Researcher: The target is an archaeal rhodanese-like domain-containing protein, possibly a single domain of it, and the binder is a 65-residue minibinder.

Target: MTSFPIITAEELRGRLYSRQNILILDTNEKEYYDNGHIPGAKHLPYQGMVMELRKMNIPKNMEVITYCKNSMCTACHIAAEKLKILGYTNIKILVEGTDGWAKAGFRLEK

Starting design: EEEEEEEESEAQRKRKLLLLKTLFFDFVAIYKNPDFDDDLKEAFKDFFKENGLEEFFDAFLSLFS

Backbone model:
């Protein structure tokens, strides 16, 4: 299993404010995504993501950030490994997830 | 084999098994799809080979010959 670079909630918020060209993937179940996700995040659980990513035409060198609920969940790690196999070269994980984002005081989007 | 990487935890092992399962399902979904190039299909096969599953994978594909 790959050791992916970690991004903090503060660093990710900075990316959003600077309008960097990034892709944020919420790997939670749809119900959790609908109840609150990081601003601009797309819902993309690791099941079926190969087919969905193809439809999106994402450059392989784009910064892609995966997250799930908190440091105990595994879905974002599986998604990151799939991204690596698909040829993406700039993958980071927000290991603290939506729980950490909210704890930092940052607003979730619905 | 009990000779495992010292860094691998029980959680990491379970994650790896889940990754292998979901990747196999993904490959089943794409192997006849001409929109997916041979480089990607080969990357999947290489990943399975690295995990000792190449013959299982090849046997699966032969069921559709």
């Amino acid at each position: 299993m790959t050791s992916f670079p970690i991004i903090t909630a503060e660093e990710l918020r900075g990316r959003l404010y600077s309008r960097q060209n990034i892709l944020i993937l919420d790997t939670n179940e749809k119900e959790y995504y609908d109840n609150g996700h990081i601003p601009g995040a797309k819902h993309l659980p690791y099941q079926g993501m190969v087919m969905e990513l193809r439809k999106m035409n994402i450059p392989k060198n784009m910064e892609v950030i995966t997250y799930c609920k908190n440091s105990m969940c595994t879905a974002c790690h599986i998604a990151a490994e799939k991204l690596k196999i698909l040829g993406y070269t700039n993958i980071k994980i927000l290991v603290e997830g939506t729980d950490g984002w909210a704890k930092a005081g940052f607003r979730l989007e619905k | 084999e009990e000779e495992e990487e010292e860094e691998e935890s029980e959680a990491q092992r379970k994650r790896k098994l889940l990754l292998l399962k979901t990747l196999f399902f993904d490959f089943v979904a794409i192997y006849k799809n001409p929109d997916f190039d041979d480089d990607l299909k080969e990357a999947f096969k290489d990943f399975f080979k690295e995990n000792g599953l190449e013959e299982f994978f090849d046997a699966f594909l032969s069921l559709f010959s």

Where does the binder sit?

Modeller: Its first two helices and the loop between them cover a mostly helical site, including target Tyr46, Val50, Met51, Arg54, Ile78, Lys82 and Ile85. Every structure and outcome here is predicted, with no binding measurements involved.

Researcher: What do the binder replacements Asn33→His and Ala43→Gln do?

Modeller: Loop residue Asn33 only grazes target Met51, as Ala43 in helix 2 does target Ile85. The pair is predicted to boost binding, and this mutant becomes the current lead. His33 rests against Met51, while Gln43 meets target Leu86 and hydrogen-bonds to its backbone. Binder Asp26 gains hydrogen bonds to the target backbone at Met49 and Val50. Longer side chains may close gaps, though neither replacement can be credited alone.

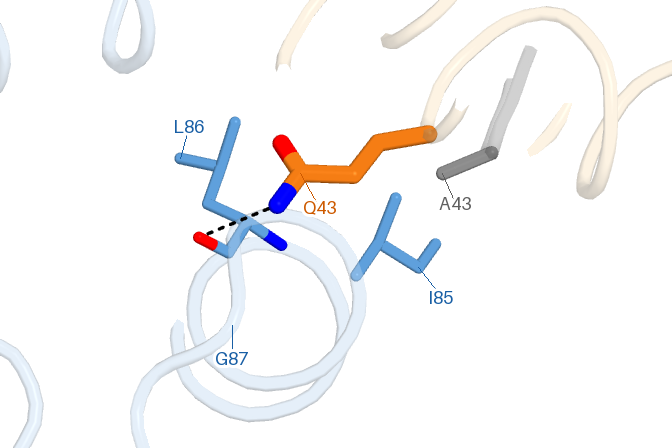
Ala43→Gln, with the old side chain gray, the new one orange, and target Ile85, Leu86 and Gly87 blue. Only one of the repeated predictions is pictured each time, with dashes for its possible hydrogen bonds; the text follows the consensus of the predictions, so the two can differ.

Researcher: Building on that, what about Glu5→Asp and Leu18→Arg?

Modeller: Loop residue Glu5 has no lasting contact; Leu18 in helix 1 touches target Ile78. The mutant is predicted to bind more weakly. Arg18 keeps Ile78 and hydrogen-bonds to target Thr74, while binder Asp26 trades its backbone bond from target Val50 to Gly48. A charge may suit the nonpolar Ile78 less well than leucine does.

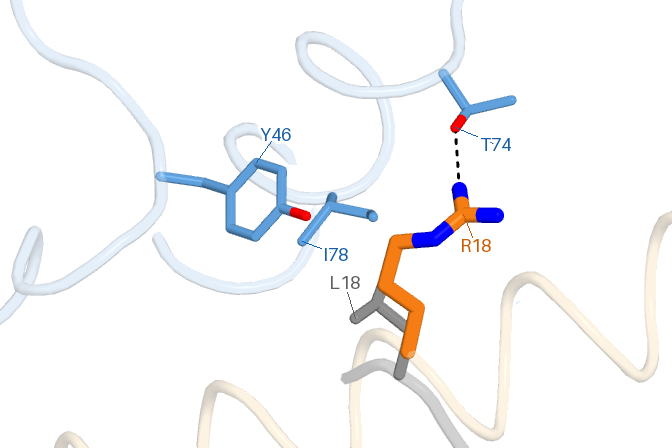
Leu18→Arg beside target Tyr46, Thr74 and Ile78.

Researcher: And Thr22→Ser, Asp35→Glu and Phe60→His?

Modeller: Thr22 in helix 1 lies against target Tyr46 and Lys82, hydrogen-bonding to the lysine. The backbone of loop residue Asp35 bonds to target Arg54, and Phe60 in helix 3 has no stable contact. Together they are predicted to diminish binding. Ser22 keeps its hydrogen bond but loses the packing with Lys82, probably for want of threonine's methyl group, and Glu35 lets go of Arg54.

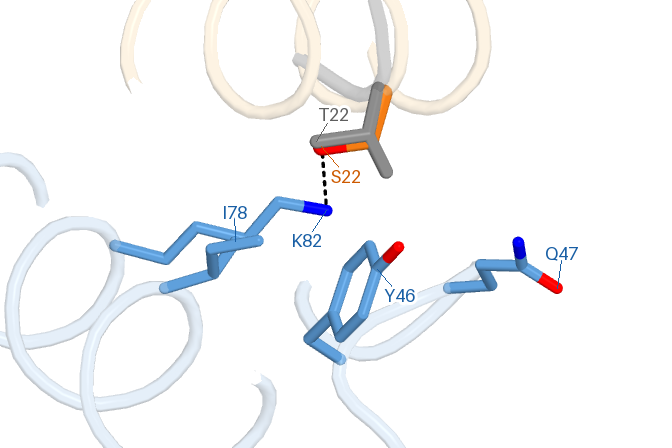
Thr22→Ser with target Tyr46, Gln47, Ile78 and Lys82.

Researcher: How about His33→Leu with Phe44→Lys?

Modeller: His33 touches target Met51, and Phe44 in helix 2 covers target Val50. This is predicted to be strongly deleterious. No reliable binding arrangement emerges, so contacts cannot explain it, though putting a charge against a nonpolar valine is a plausible cost.

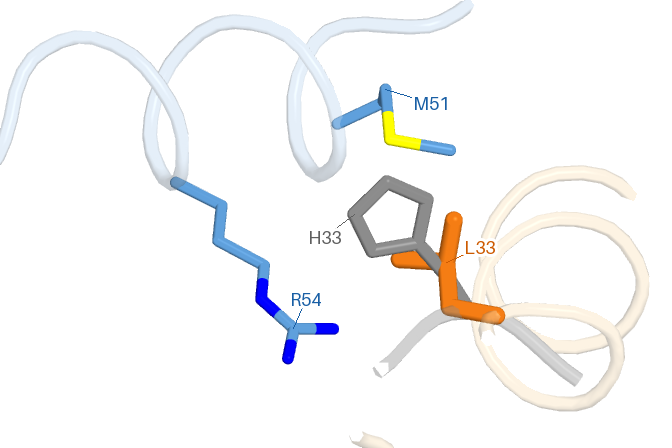
His33→Leu near target Met51 and Arg54.

Researcher: What of Thr22→Ser, Ile30→Leu and Phe64→Val?

Modeller: Thr22 holds target Tyr46 and Lys82, Ile30 in helix 1 meets target Met51, and Phe64 in helix 3 has no regular partner. The mutant is predicted to bind more weakly. Leu30 adds target Val50, but Ser22 loses packing with Lys82, and binder Asp26 loses its bonds to the target backbone. Those losses may outweigh the gain.

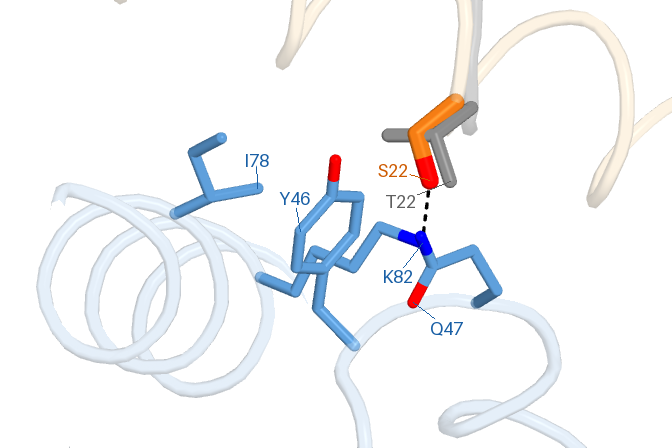
Thr22→Ser among target Tyr46, Gln47, Ile78 and Lys82.

Researcher: Take Leu18→Gln, Thr22→Val and Leu40→Tyr.

Modeller: On the target, Leu18 touches Ile78, Thr22 touches Tyr46 and Lys82, and Leu40 in helix 2 touches Val50 and Arg54. The set is predicted to diminish binding sharply. The binder sits differently: Gln18 skims target Ile85, Val22 meets Lys82 and Ile85, and Tyr40 meets target Met51. Losing the hydroxyl at 22 or adding bulk at 40 could drive the shift.

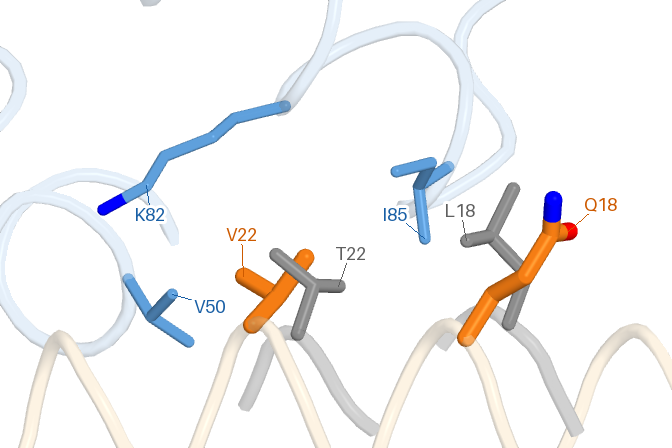
Thr22→Val and Leu18→Gln with target Val50, Lys82 and Ile85, the old binder superimposed on the new pose.

Researcher: And Leu19→Phe with Leu40→Met?

Modeller: Leu19 in helix 1 contacts target Glu81; Leu40 contacts target Val50 and Arg54. The mutant is predicted to bind much more weakly. Yet Met40 keeps its partners, and Phe19 adds target Met1, Lys82 and Ile85. Binder Gln43 loses its hydrogen bond, perhaps through crowding, but the contacts do not really explain so large a drop.

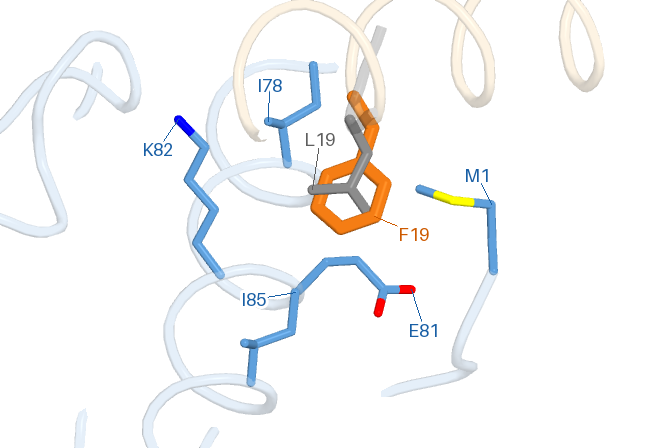
Leu19→Phe with target Met1, Ile78, Glu81, Lys82 and Ile85.

Researcher: What happens with Thr22→Asp, Asp26→Val and Ala29→Met?

Modeller: All lie in helix 1. Thr22 hydrogen-bonds to target Lys82, Asp26 forms a salt bridge with it and bonds to the target backbone, and Ala29 brushes target Met51. The combination is predicted to be severely deleterious, leaving no dependable placement. One likely cause is that valine can make none of Asp26's polar interactions.

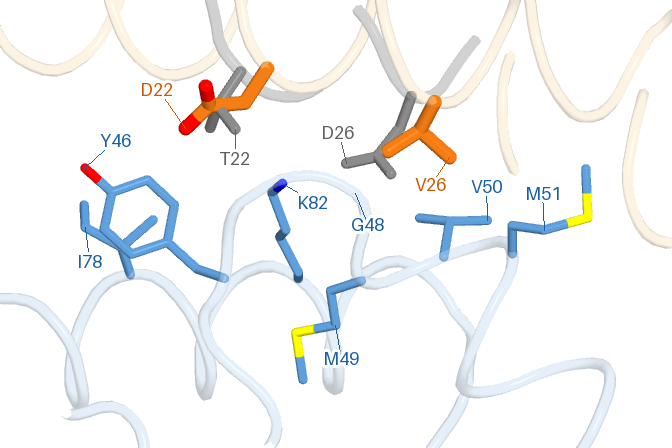
Asp26→Val and Thr22→Asp, overlaid on the earlier pose, with target Tyr46, Gly48, Met49, Val50 and Lys82.

Researcher: What about Asp26→Ser, Asp35→Asn and Asp37→Ser?

Modeller: Asp26 pairs with target Lys82. In the loop, Asp35's backbone bonds to target Arg54, and Asp37 forms a salt bridge with it. These replacements are predicted to diminish binding greatly. The binder's position becomes uncertain, plausibly because it sheds negative charge opposite basic residues.

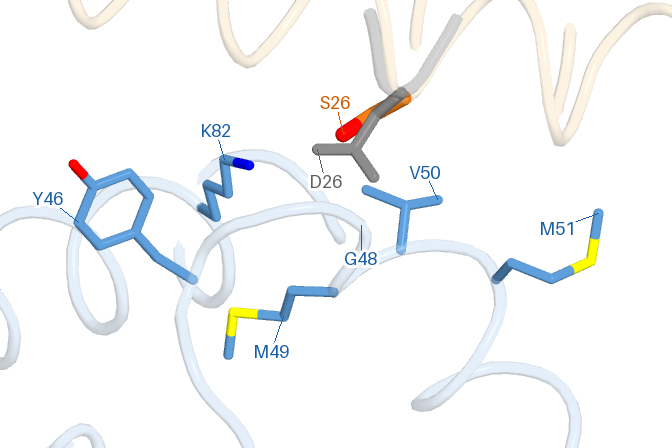
Asp26→Ser, overlaid on the earlier pose, with target Gly48, Met49, Val50 and Lys82.

Researcher: And Lys16→Arg, Leu23→Val and Asp35→Met?

Modeller: In helix 1, Lys16 scarcely reaches target Met1 and Leu23 leans on target Lys82; Asp35 offers only its backbone bond to target Arg54. The mutant is predicted to bind much more tightly and becomes the current lead, keeping all three replacements. Met35 retains that bond and lies across target Met51, Arg54 and Lys55. Val23 adds target Ile85, Arg16 makes no persistent contact, and binder Asp26 gains a backbone bond to target Gly48. Methionine probably suits Met51 and the hydrocarbon stems of the basic residues, though its share is not isolated.

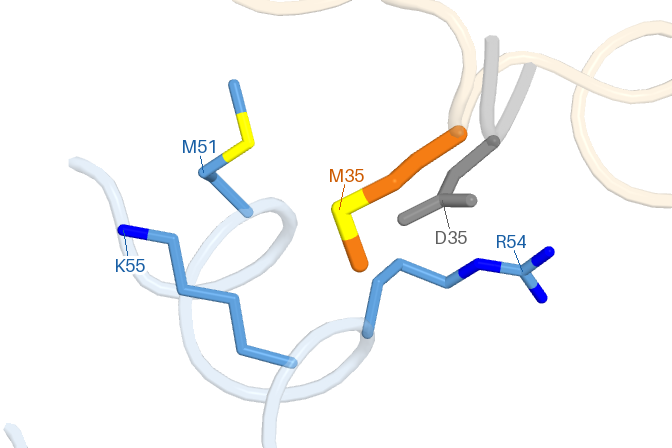
Asp35→Met with target Met51, Arg54 and Lys55.

Researcher: From there, how do Glu6→Ala, Ile30→Leu and Met35→Glu fare?

Modeller: Loop residue Glu6 has no settled contact, Ile30 touches target Met51, and Met35 spans target Met51, Arg54 and Lys55. The change is predicted to be deleterious. Leu30 adds target Val50, but Glu35 keeps only Met51 and the backbone bond, suggesting that packing matters more here than a complementary charge.

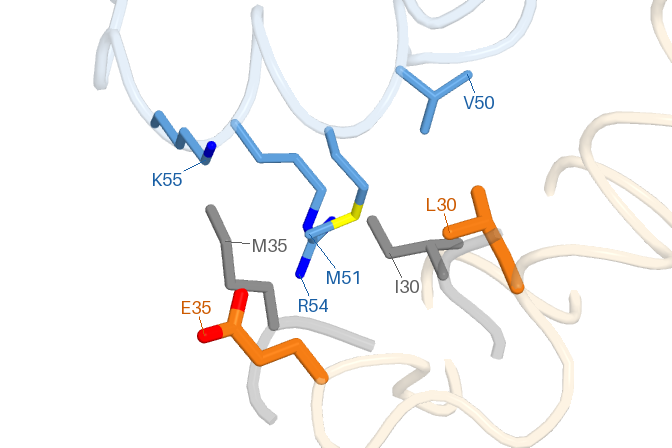
Met35→Glu and Ile30→Leu with target Val50, Met51, Arg54 and Lys55.

Researcher: What about Val23→Leu, Met35→Glu and Asn51→Gln?

Modeller: Val23 touches target Lys82 and Ile85, Met35 covers the patch around target Arg54, and binder Asn51 in helix 2 has no stable partner. This mutant is predicted to bind more weakly. Leu23 keeps the same partners and Gln51 gains none, so Glu35's lost packing with target Arg54 and Lys55 is the likeliest cause.

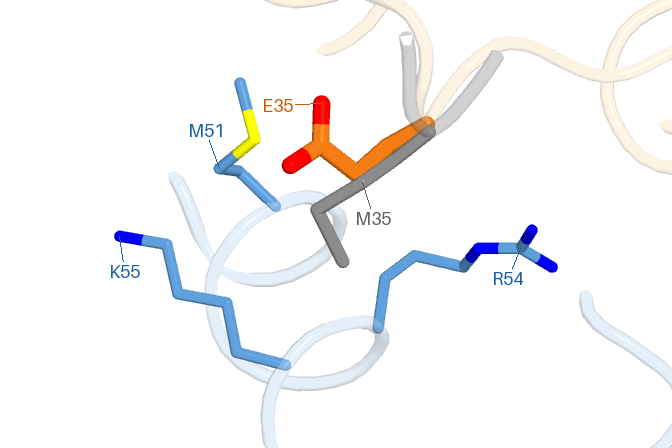
Met35→Glu beside target Met51, Arg54 and Lys55.

Researcher: And Thr22→Ser with Pro34→Gly?

Modeller: Thr22 sits against target Tyr46 and Lys82, while loop residue Pro34 makes no lasting contact. The pair is predicted to diminish binding substantially. Ser22 again loses packing with Lys82, and binder Asp26 loses its backbone bonds to target Met49 and Val50. Glycine may also loosen a loop that proline stiffens.

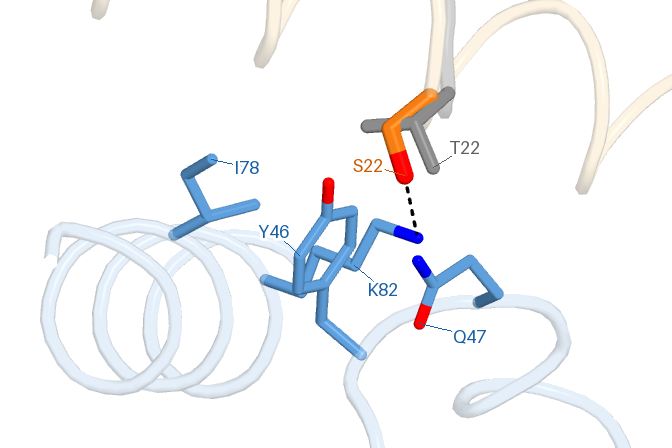
Thr22→Ser near target Tyr46, Gln47, Ile78 and Lys82.

Researcher: Consider Ile30→Val, Met35→Glu and Phe47→Tyr.

Modeller: Ile30 and Met35 share target Met51, Met35 also holds target Arg54 and Lys55, and Phe47 in helix 2 touches target Ile85. The set is predicted to be highly deleterious. Val30 and Tyr47 keep their partners, but Glu35 retains only Met51, binder Leu40 leaves Arg54, and binder Asp26 loses backbone bonds. Small losses may be adding up.

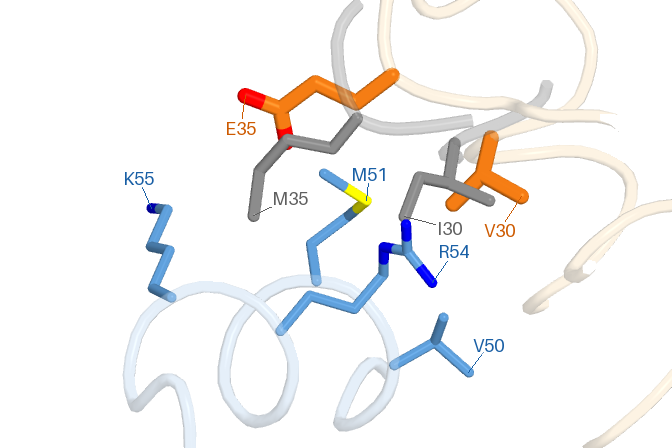
Met35→Glu and Ile30→Val with target Val50, Met51, Arg54 and Lys55.

Researcher: How about His33→Val, Met35→Trp and Asp37→Trp?

Modeller: These loop residues engage target Met51, Arg54 and Lys55, with Asp37 supplying the salt bridge. The mutant is predicted to bind far more weakly. Val33 and Trp37 lose consistent contact, and Trp35 touches only Arg54. Rigid rings probably fit this surface poorly, and tryptophan cannot replace the charge.

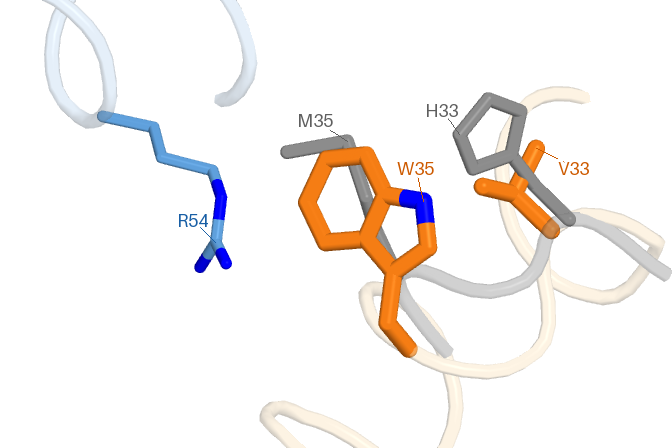
Met35→Trp and His33→Val with target Arg54, the old binder superimposed on the new pose.

Researcher: What do Leu19→Lys, Asp26→Glu and Asp37→Glu do?

Modeller: Leu19 now touches target Met1, Ile78 and Glu81, while Asp26 and Asp37 pair with target Lys82 and Arg54 respectively. The replacements are predicted to diminish binding steeply. With no trustworthy complex the cause is unclear, but both acids keep their charge, so lysine in a largely nonpolar spot is a suspect.

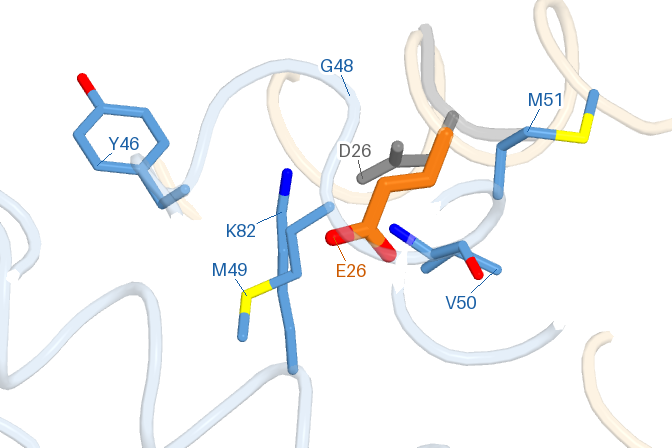
Asp26→Glu, overlaid on the earlier pose, with target Gly48, Met49, Val50 and Lys82.

Researcher: And Thr22→Ser, Asp26→Glu and Met35→Lys?

Modeller: Thr22 and Asp26 both hold target Lys82, Asp26 also bonds to the target backbone, and Met35 covers target Met51, Arg54 and Lys55. This is predicted to be deleterious. Glu26 preserves the salt bridge and the backbone bonds except that to target Gly48. Ser22 loses packing with Lys82, and Lys35 only skims Met51 and Arg54, possibly repelled by the positive surface.

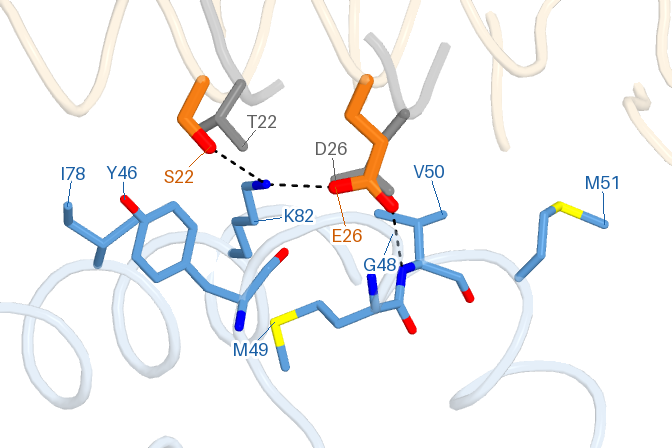
Asp26→Glu and Thr22→Ser with target Tyr46, Gly48, Met49, Val50 and Lys82.

Researcher: Which design comes out best overall?

Modeller: The current lead, carrying Lys16→Arg, Leu23→Val, Asn33→His, Asp35→Met and Ala43→Gln. It is predicted to bind much more tightly than the start, with a confidently modelled interface.

Final design: EEEEEEEESEAQRKRRLLLLKTVFFDFVAIYKHPMFDDDLKEQFKDFFKENGLEEFFDAFLSLFS

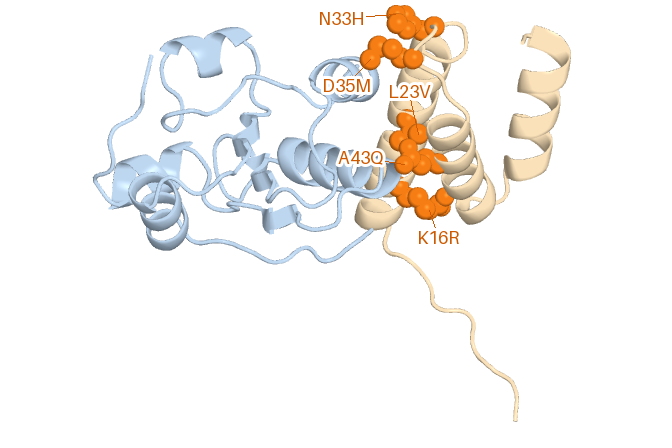
The final complex, with the target pale blue, the binder pale orange, and side chains that differ from the start as orange spheres.

Researcher: So what does this target want from a binder?

Modeller: The predictions favor a polar anchor within nonpolar packing. Binder Asp26 pairs with target Lys82 and bonds to the target backbone from Gly48 to Val50, while binder Thr22 offers that lysine both a hydroxyl and packing. Around them, aliphatic side chains at binder positions 18, 19, 23, 30 and 40, and phenylalanines at 44 and 47, cover target Val50, Met51, Ile78 and Ile85. Binder Gln43 reaches the backbone of target Leu86. In the binder's loop, they favor His33 against target Met51, a flexible nonpolar Met35, and Asp37 opposite target Arg54.

They disfavor removing the acid at 26, serine at 22, charges at 18, 19, 35 or 44, new aromatic bulk at 19, 35, 37 or 40, and glycine at 34. Since every mutant combines replacements, each preference at a single position remains an inference.